# Swapping side chains on a nanobody against HicA

The target, the bacterial toxin HicA: MKEITEDIAMLQQRIASIKFNELVRICDRWFGNPRINGGSHRVYAMPWPGDPRVNIQQGRGNTAKAYQVKQVIDALSRLEGQHGSA

The starting nanobody: QVQLVETGGGLVQAGGSLRLSCAASGSISSLKAMGWFRQAPGKEREFVATIVLRVGNTYYADSVKGRFTISRDNGKNMVYLQMHSLKPEDTAIYYCAAANNAGAYRAEYYDYWGQGTQVTVSS

Predicted starting complex, target first:
Amino acid sequence: MKEITEDIAMLQQRIASIKFNELVRICDRWFGNPRINGGSHRVYAMPWPGDPRVNIQQGRGNTAKAYQVKQVIDALSRLEGQHGSA
Amino acid sequence: QVQLVETGGGLVQAGGSLRLSCAASGSISSLKAMGWFRQAPGKEREFVATIVLRVGNTYYADSVKGRFTISRDNGKNMVYLQMHSLKPEDTAIYYCAAANNAGAYRAEYYDYWGQGTQVTVSS
């Protein structure tokens, strides 16, 4: 899927700079509806057990936490790799 | 708003094969995943397989890997479970499930459920 590859590449370039709302849009696109815990804490269901998990929470000023962006990259990469594996 | 109908259950001897079908209808455009769960008498409902609809990735419980294949019909809202090398411990009611999220091994993440189809594997 060309779109998932583009999203992964963009996230890799912007780990420190991506805004929370941008990260949410990507997560909703690929993982669907989250569960909302404690305000803005969003928990997405993964098709596999355990890690990577995708749990994201807004930082100060619409910021995204770098380790959570890395979690999203890992989860998207797993989706992309398993889809394309032969 | 989403209806799921399973077909294809039945009685089969150990080592045999069976194919289950699930038709989805209704407000299906928001679905992200479809999958299969099973429940044997006196046991909790257990994950069998899921397919992530947008990317096509498939995931299986360890107990069925290499024997079961989940697939979907291209351009249709049909999901299948092809079962080979069936064992008596595969005996259960098999449920089709669908989710507005990527789906997980946990039944709690699935929003819609079919009524189930019985699979019985005789020894």

## The site

The binder's CDR2 loop lies against target Trp30, Pro47, Trp48 and the stretch from Leu79 to His83. CDR3 runs past target Phe31, Asn33, Arg35, Ala45 and Pro49, while Lys32 in CDR1 hydrogen bonds to the backbone of target Arg29. Residues are numbered sequentially along each chain, not by an antibody scheme.

Every structure and binding outcome here is a computer prediction, with no laboratory measurement behind it. Each round changes the parent, meaning the best design so far, and is judged against it.

## The CDR2 and CDR3 face

Round 1. Could swapping binder Ala102 to Trp boost binding?

Prediction: No, it likely reduces binding. In CDR3, Ala102 rests against target Phe31, and their backbones share a hydrogen bond. The variant has no reliable pose, but a bulky indole may be too much for this close approach.

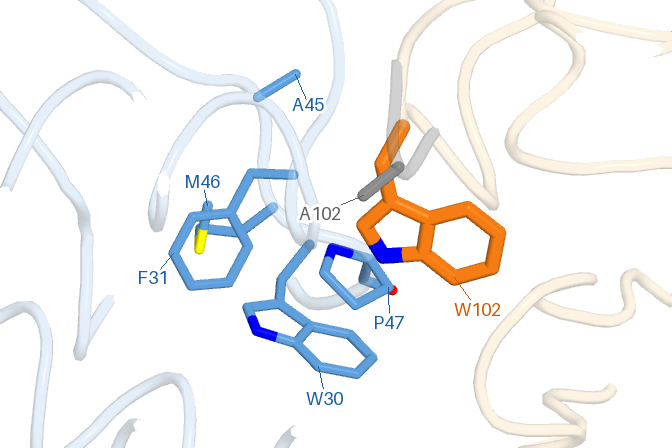
Ala102 to Trp near target Phe31 and Pro47, with the old side chain gray, the new one orange and target residues blue. Throughout, dashed lines are the polar contacts of just the one model drawn; some don't hold up in repeat predictions, and the text doesn't count them.

Round 2. With binder Tyr59 to Trp, does the nanobody become less sticky?

Prediction: Yes, less sticky. This CDR2 tyrosine lies against target Pro47 and Trp48 and both touches and hydrogen bonds to Gln82. The variant's placement is uncertain; Trp stays aromatic, but its larger, hydroxyl-free ring may fit poorly.

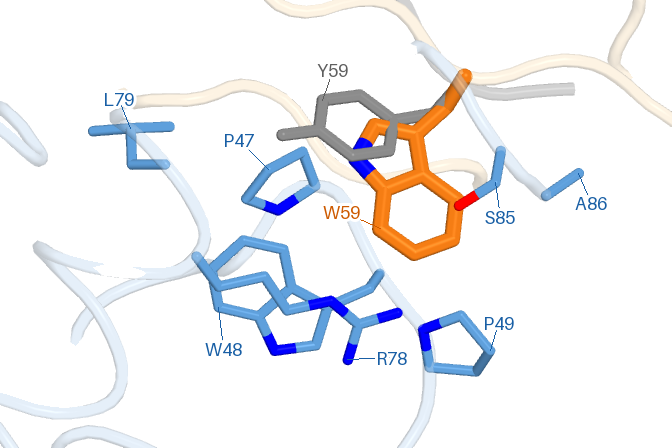
Tyr59 to Trp near target Pro47, Trp48 and Pro49.

Round 3. Does the binder hold on more tightly with Asn57 to Asp and Ala104 to Leu?

Prediction: Seemingly not; its grip loosens greatly. Asn57 in CDR2 hydrogen bonds to the backbones of target Leu79 and His83, while Ala104 in CDR3 grazes Ala45, Met46 and Pro47. Asp loses the amide's donor group and Leu adds bulk. No dependable pose emerges, and either swap could be responsible.

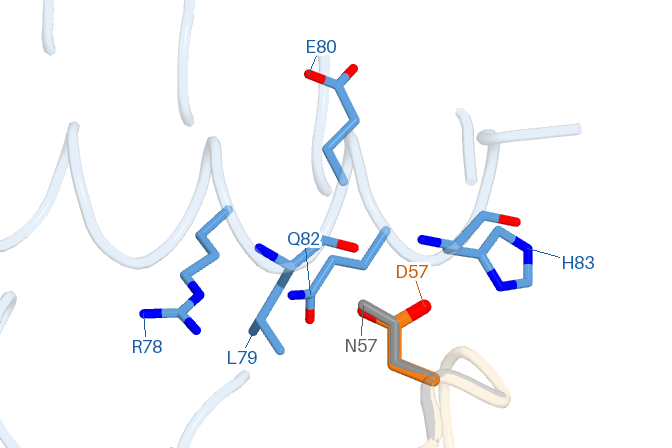
Asn57 to Asp, laid onto the parent's pose, near target Leu79 and His83.

Round 4. How would binding shift if the binder took on Asn101 to Leu?

Prediction: It would likely weaken. Asn101 in CDR3 touches target Ala45. A hydrophobic side chain might seem a natural partner for alanine, yet the variant cannot be placed with confidence.

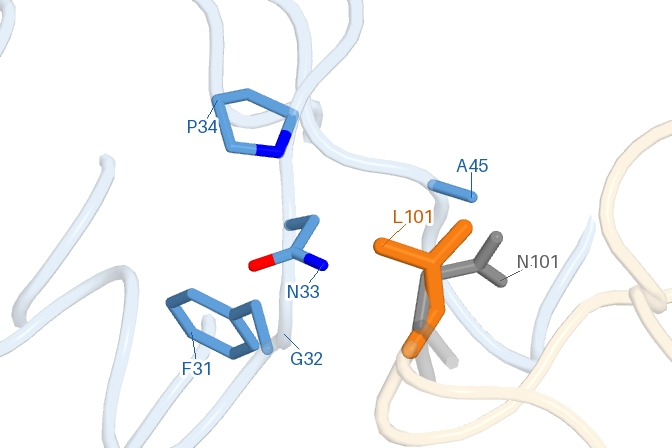
Asn101 to Leu near target Asn33 and Ala45.

Round 5. Do binder Val52 to Thr and Tyr109 to Leu together weaken or strengthen binding?

Prediction: They weaken it. Val52 in CDR2 touches target Pro47; Tyr109 in CDR3 lies against Arg35 and Ala45 and hydrogen bonds to the arginine. Thr makes a nonpolar contact more polar, and Leu cannot supply that bond. The pose is unreliable, and the two effects cannot be separated.

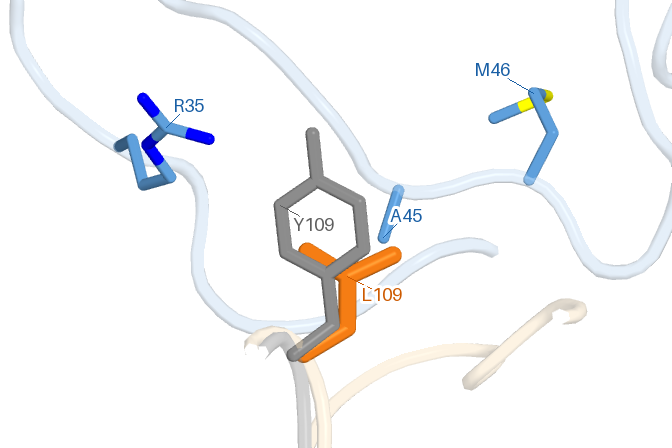
Tyr109 to Leu, laid onto the parent's pose, near target Arg35 and Ala45.

Round 6. What is the effect of binder Asn101 to Ala?

Prediction: Negative. Again the pose is uncertain. Both Leu and the much smaller Ala fare worse, suggesting that the polar amide matters, perhaps for loop shape. Its contact with target Ala45 does not explain the preference.

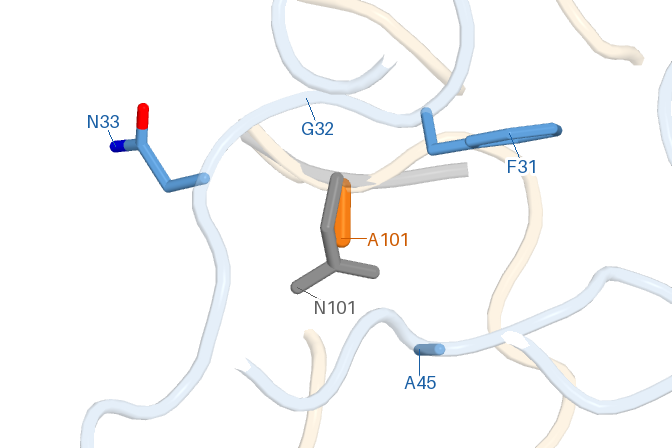
Asn101 to Ala near target Asn33 and Ala45.

Round 7. Could binder Arg54 to Lys with Tyr59 to Leu boost binding?

Prediction: No, the pair likely reduces it. Arg54 in CDR2 forms a salt bridge with target Glu3 and touches Trp30, but sits close to the equally positive Arg29. Lys keeps that charge, while Leu removes the ring lying on target Pro47 and Trp48. No trustworthy pose results, and neither swap can be singled out.

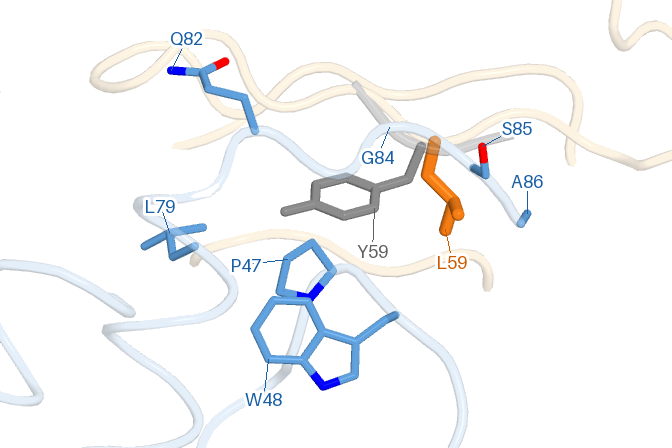
Tyr59 to Leu near target Pro47, Trp48 and Gln82.

Round 8. With binder Tyr105 to Asn, does the nanobody become less sticky?

Prediction: Yes, less sticky. Tyr105 in CDR3 covers target Trp48 and Pro49. The variant's pose is unresolved, but a short amide probably cannot replace a broad aromatic face against these rings.

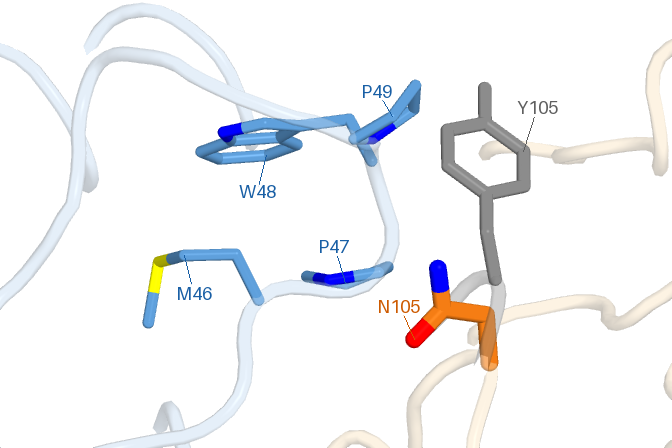
Tyr105 to Asn near target Trp48 and Pro49.

## The CDR2 edge

Round 9. Does the binder hold on more tightly with Arg54 to Glu and Asn57 to Tyr?

Prediction: Seemingly yes, by a wide margin. Tyr57 trades the asparagine's backbone bonds for packing across target Pro47, Trp48, Arg78, Leu79 and Gln82, plus a hydrogen bond to Arg78. Binder Tyr59 now reaches target Pro49. Glu54 still touches target Trp30 and ends the repulsion with Arg29, though it now faces a like charge in Glu3. The broader packing plausibly helps, but this round cannot divide the credit. Both swaps enter the parent.

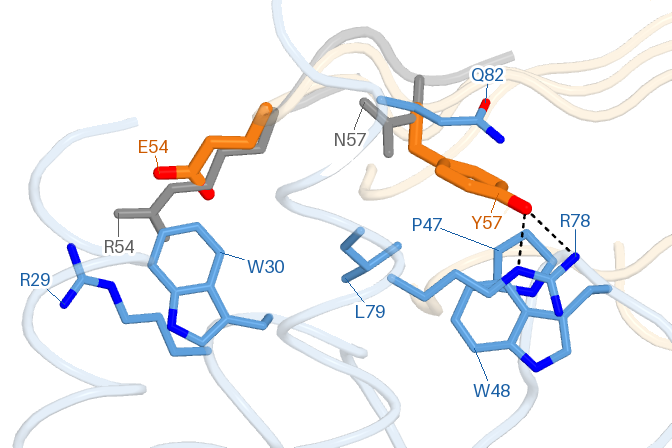
Asn57 to Tyr and Arg54 to Glu near target Arg29, Trp30, Trp48 and Arg78.

Round 10. How would binding shift if the binder took on Tyr57 to Gln and Tyr59 to Phe?

Prediction: It would likely weaken sharply. Gln57 only brushes target Arg78, Leu79 and Gly81, losing the tyrosine's packing and hydrogen bond. Phe59 keeps target Pro47 and Trp48 but loses Pro49. Position 57 gives up more, though both swaps may contribute.

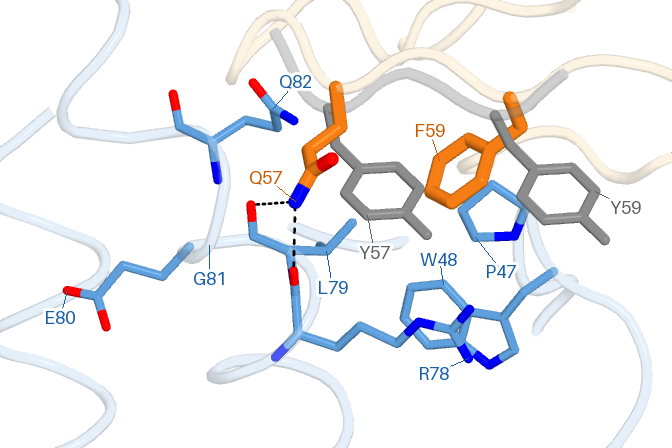
Tyr57 to Gln and Tyr59 to Phe near target Pro47, Trp48 and Arg78.

## Around target Phe31 and Pro47

Round 11. Does binder Ala102 to Leu weaken or strengthen binding?

Prediction: It strengthens it. Leu102 keeps the backbone bond and packing with target Phe31 and extends to Met46, Pro47 and Leu79. It appears to fill a hydrophobic hollow that Ala leaves partly empty and Trp may overfill. Leu102 joins the parent.

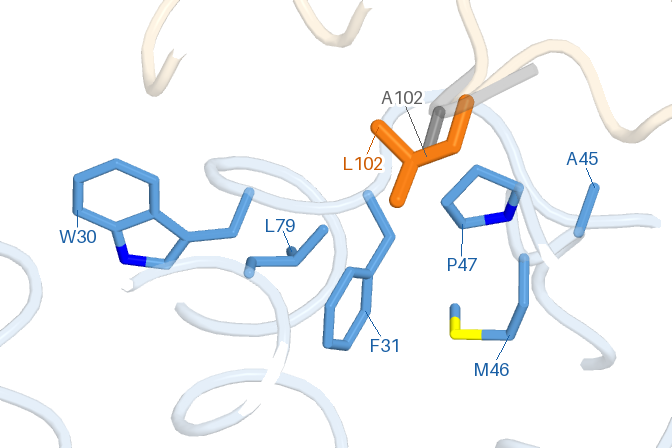
Ala102 to Leu near target Phe31, Met46, Pro47 and Leu79.

Round 12. What is the effect of binder Tyr57 to Leu?

Prediction: Strongly negative. Leu57 touches only target Gln82, abandoning Pro47, Trp48, Arg78 and Leu79. Elsewhere, binder Val55 loses target Leu79, and binder Tyr109 loses its bond to Arg35. Hydrophobicity alone seems insufficient here without a ring's reach and flatness.

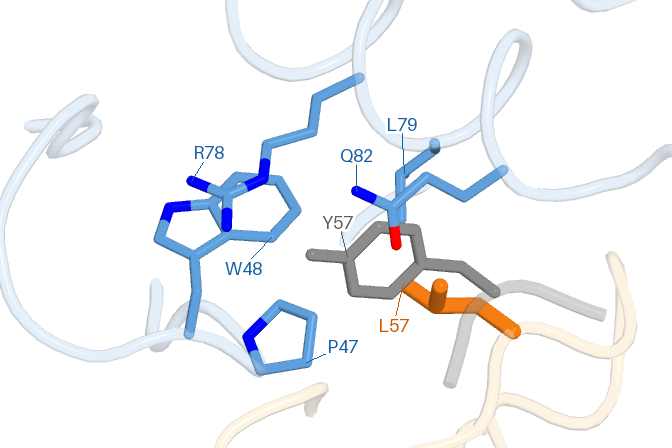
Tyr57 to Leu near target Trp48, Arg78 and Gln82.

Round 13. Could binder Ala104 to Gly boost binding?

Prediction: Yes, it likely does. Both residues merely skim target Met46 and Pro47, so local contacts do not explain the gain. Glycine's flexibility may let the binder settle differently: its Val55 now meets target Met1, and its Asn101 meets Ala45. Gly104 is carried forward.

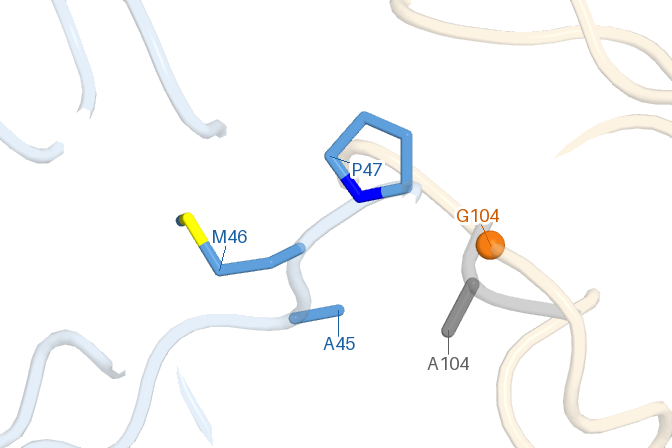
Ala104 to Gly near target Met46 and Pro47.

Round 14. With binder Val52 to Tyr and Leu102 to Phe, does the nanobody become less sticky?

Prediction: Yes, far less sticky. Where Val52 grazes target Pro47 and Leu79, Tyr52 presses on Trp30 and Leu79 and bonds to the Trp30 backbone. Phe102 touches target Phe31 and Ala45 but loses Met46, Pro47, Leu79 and the backbone bond. Binder Lys32 and Glu54 also lose their holds on target Arg29 and Trp30, respectively. Together, the rings may crowd the interface.

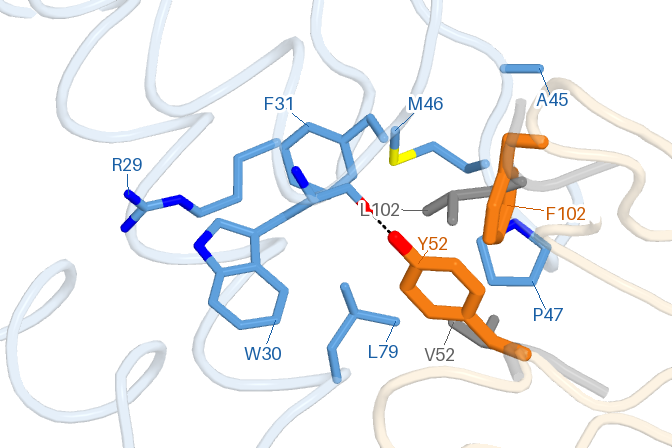
Leu102 to Phe and Val52 to Tyr near target Trp30, Phe31 and Leu79.

Round 15. Does the binder hold on more tightly with Leu102 to Asp?

Prediction: Seemingly not; its grip loosens greatly. The variant has no convincing pose. Asp resembles Leu in shape, but burying its charge among target Phe31, Met46, Pro47 and Leu79 would probably cost hydration with little in return.

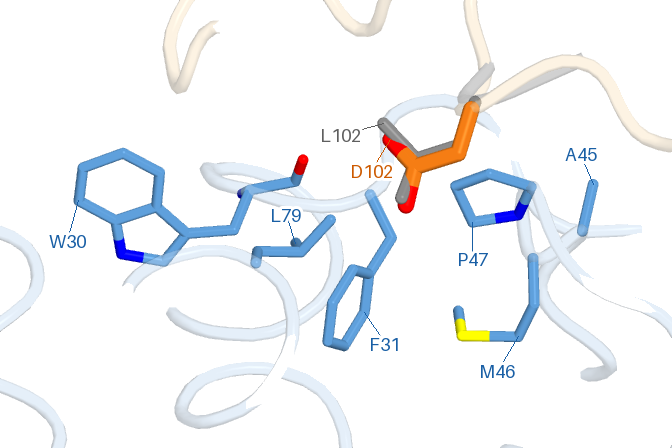
Leu102 to Asp, laid onto the parent's pose, near target Phe31, Met46 and Leu79.

## CDR2 beside the target's helices

Round 16. How would binding shift if the binder took on Tyr57 to Asn?

Prediction: It would likely weaken. Asn57 recovers its bonds to the backbones of target Leu79 and His83, and binder Thr58 and Tyr59 gain bonds to target Ser85 and Gln82. These apparently fail to repay the lost ring packing on Pro47, Trp48, Arg78 and Leu79. Since binder Glu54 stays, this reversal shows Tyr57 helping in its own right.

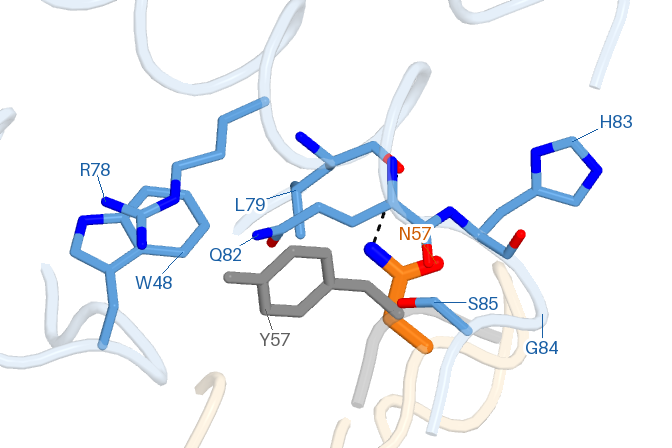
Tyr57 to Asn near target Arg78, Leu79 and His83.

Round 17. Does binder Glu54 to Asp weaken or strengthen binding?

Prediction: Neither; it is about steady. In the current parent, Glu54 forms a salt bridge with target Arg29 and touches Trp30, still near Glu3. The shorter Asp only skirts target Met1, Arg29 and Trp30. Perhaps the lost contacts are minor, or distance from Glu3 offsets them. The parent keeps Glu54.

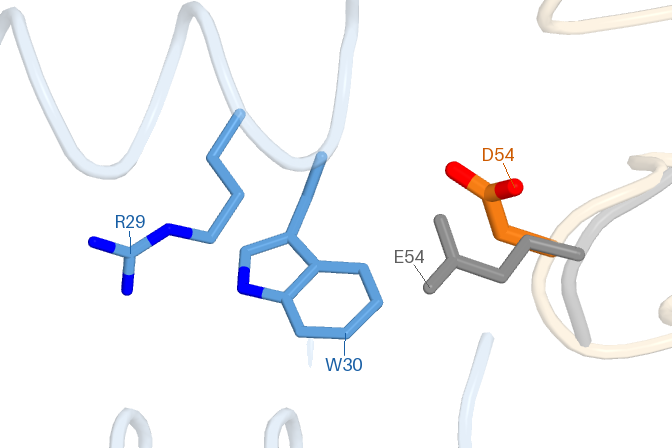
Glu54 to Asp near target Arg29 and Trp30.

Round 18. What is the effect of binder Tyr57 to Phe?

Prediction: Neutral. Phe57 keeps the packing on target Pro47, Trp48, Arg78 and Leu79 but cannot hydrogen bond to Arg78. The ring therefore seems to matter more than the hydroxyl. The parent keeps Tyr57.

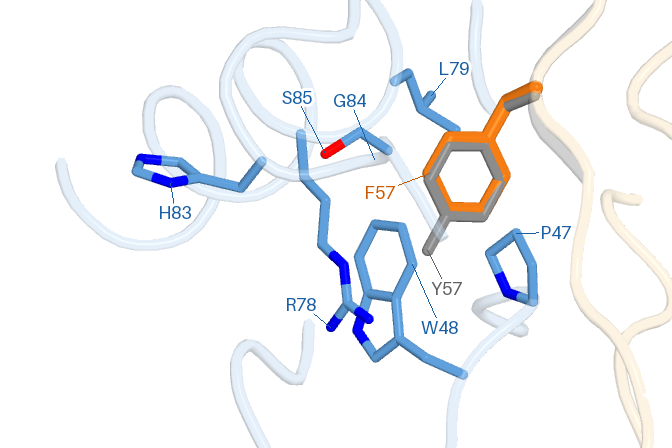
Tyr57 to Phe near target Pro47, Trp48, Arg78 and Leu79.

## What HicA wants from a binder

The best design carries Arg54 to Glu, Asn57 to Tyr, Ala102 to Leu and Ala104 to Gly. It has a confidently modelled interface and is predicted to bind far better than the starting nanobody.

Its sequence: QVQLVETGGGLVQAGGSLRLSCAASGSISSLKAMGWFRQAPGKEREFVATIVLEVGYTYYADSVKGRFTISRDNGKNMVYLQMHSLKPEDTAIYYCAAANNLGGYRAEYYDYWGQGTQVTVSS

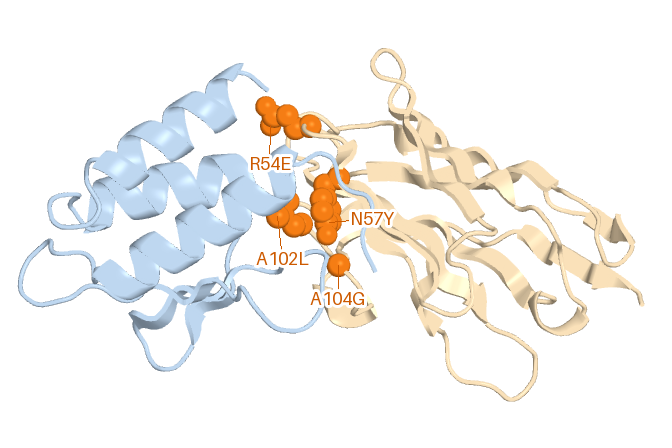
The final complex, with the target pale blue, the binder pale orange and side chains changed from the start as orange spheres.

The predictions favor covering the nonpolar patch around target Phe31, Pro47, Trp48 and Leu79 with well-fitted side chains. Binder position 57 wants an aromatic ring, Tyr or Phe, and position 102 a medium-sized hydrophobe, Leu, that preserves the backbone bond to target Phe31. Gly is preferred at binder position 104, and Glu and Asp serve about equally at 54.

They also favor keeping binder Tyr59 and Tyr105 over target Trp48 and Pro49, and Asn101 beside Ala45. Binder Val52 and Tyr109 are reasonable to retain, though each is changed only in paired swaps. The predictions argue against Asp or Trp at 102, Leu or Asn at 57, and trading broad ring packing for extra hydrogen bonds.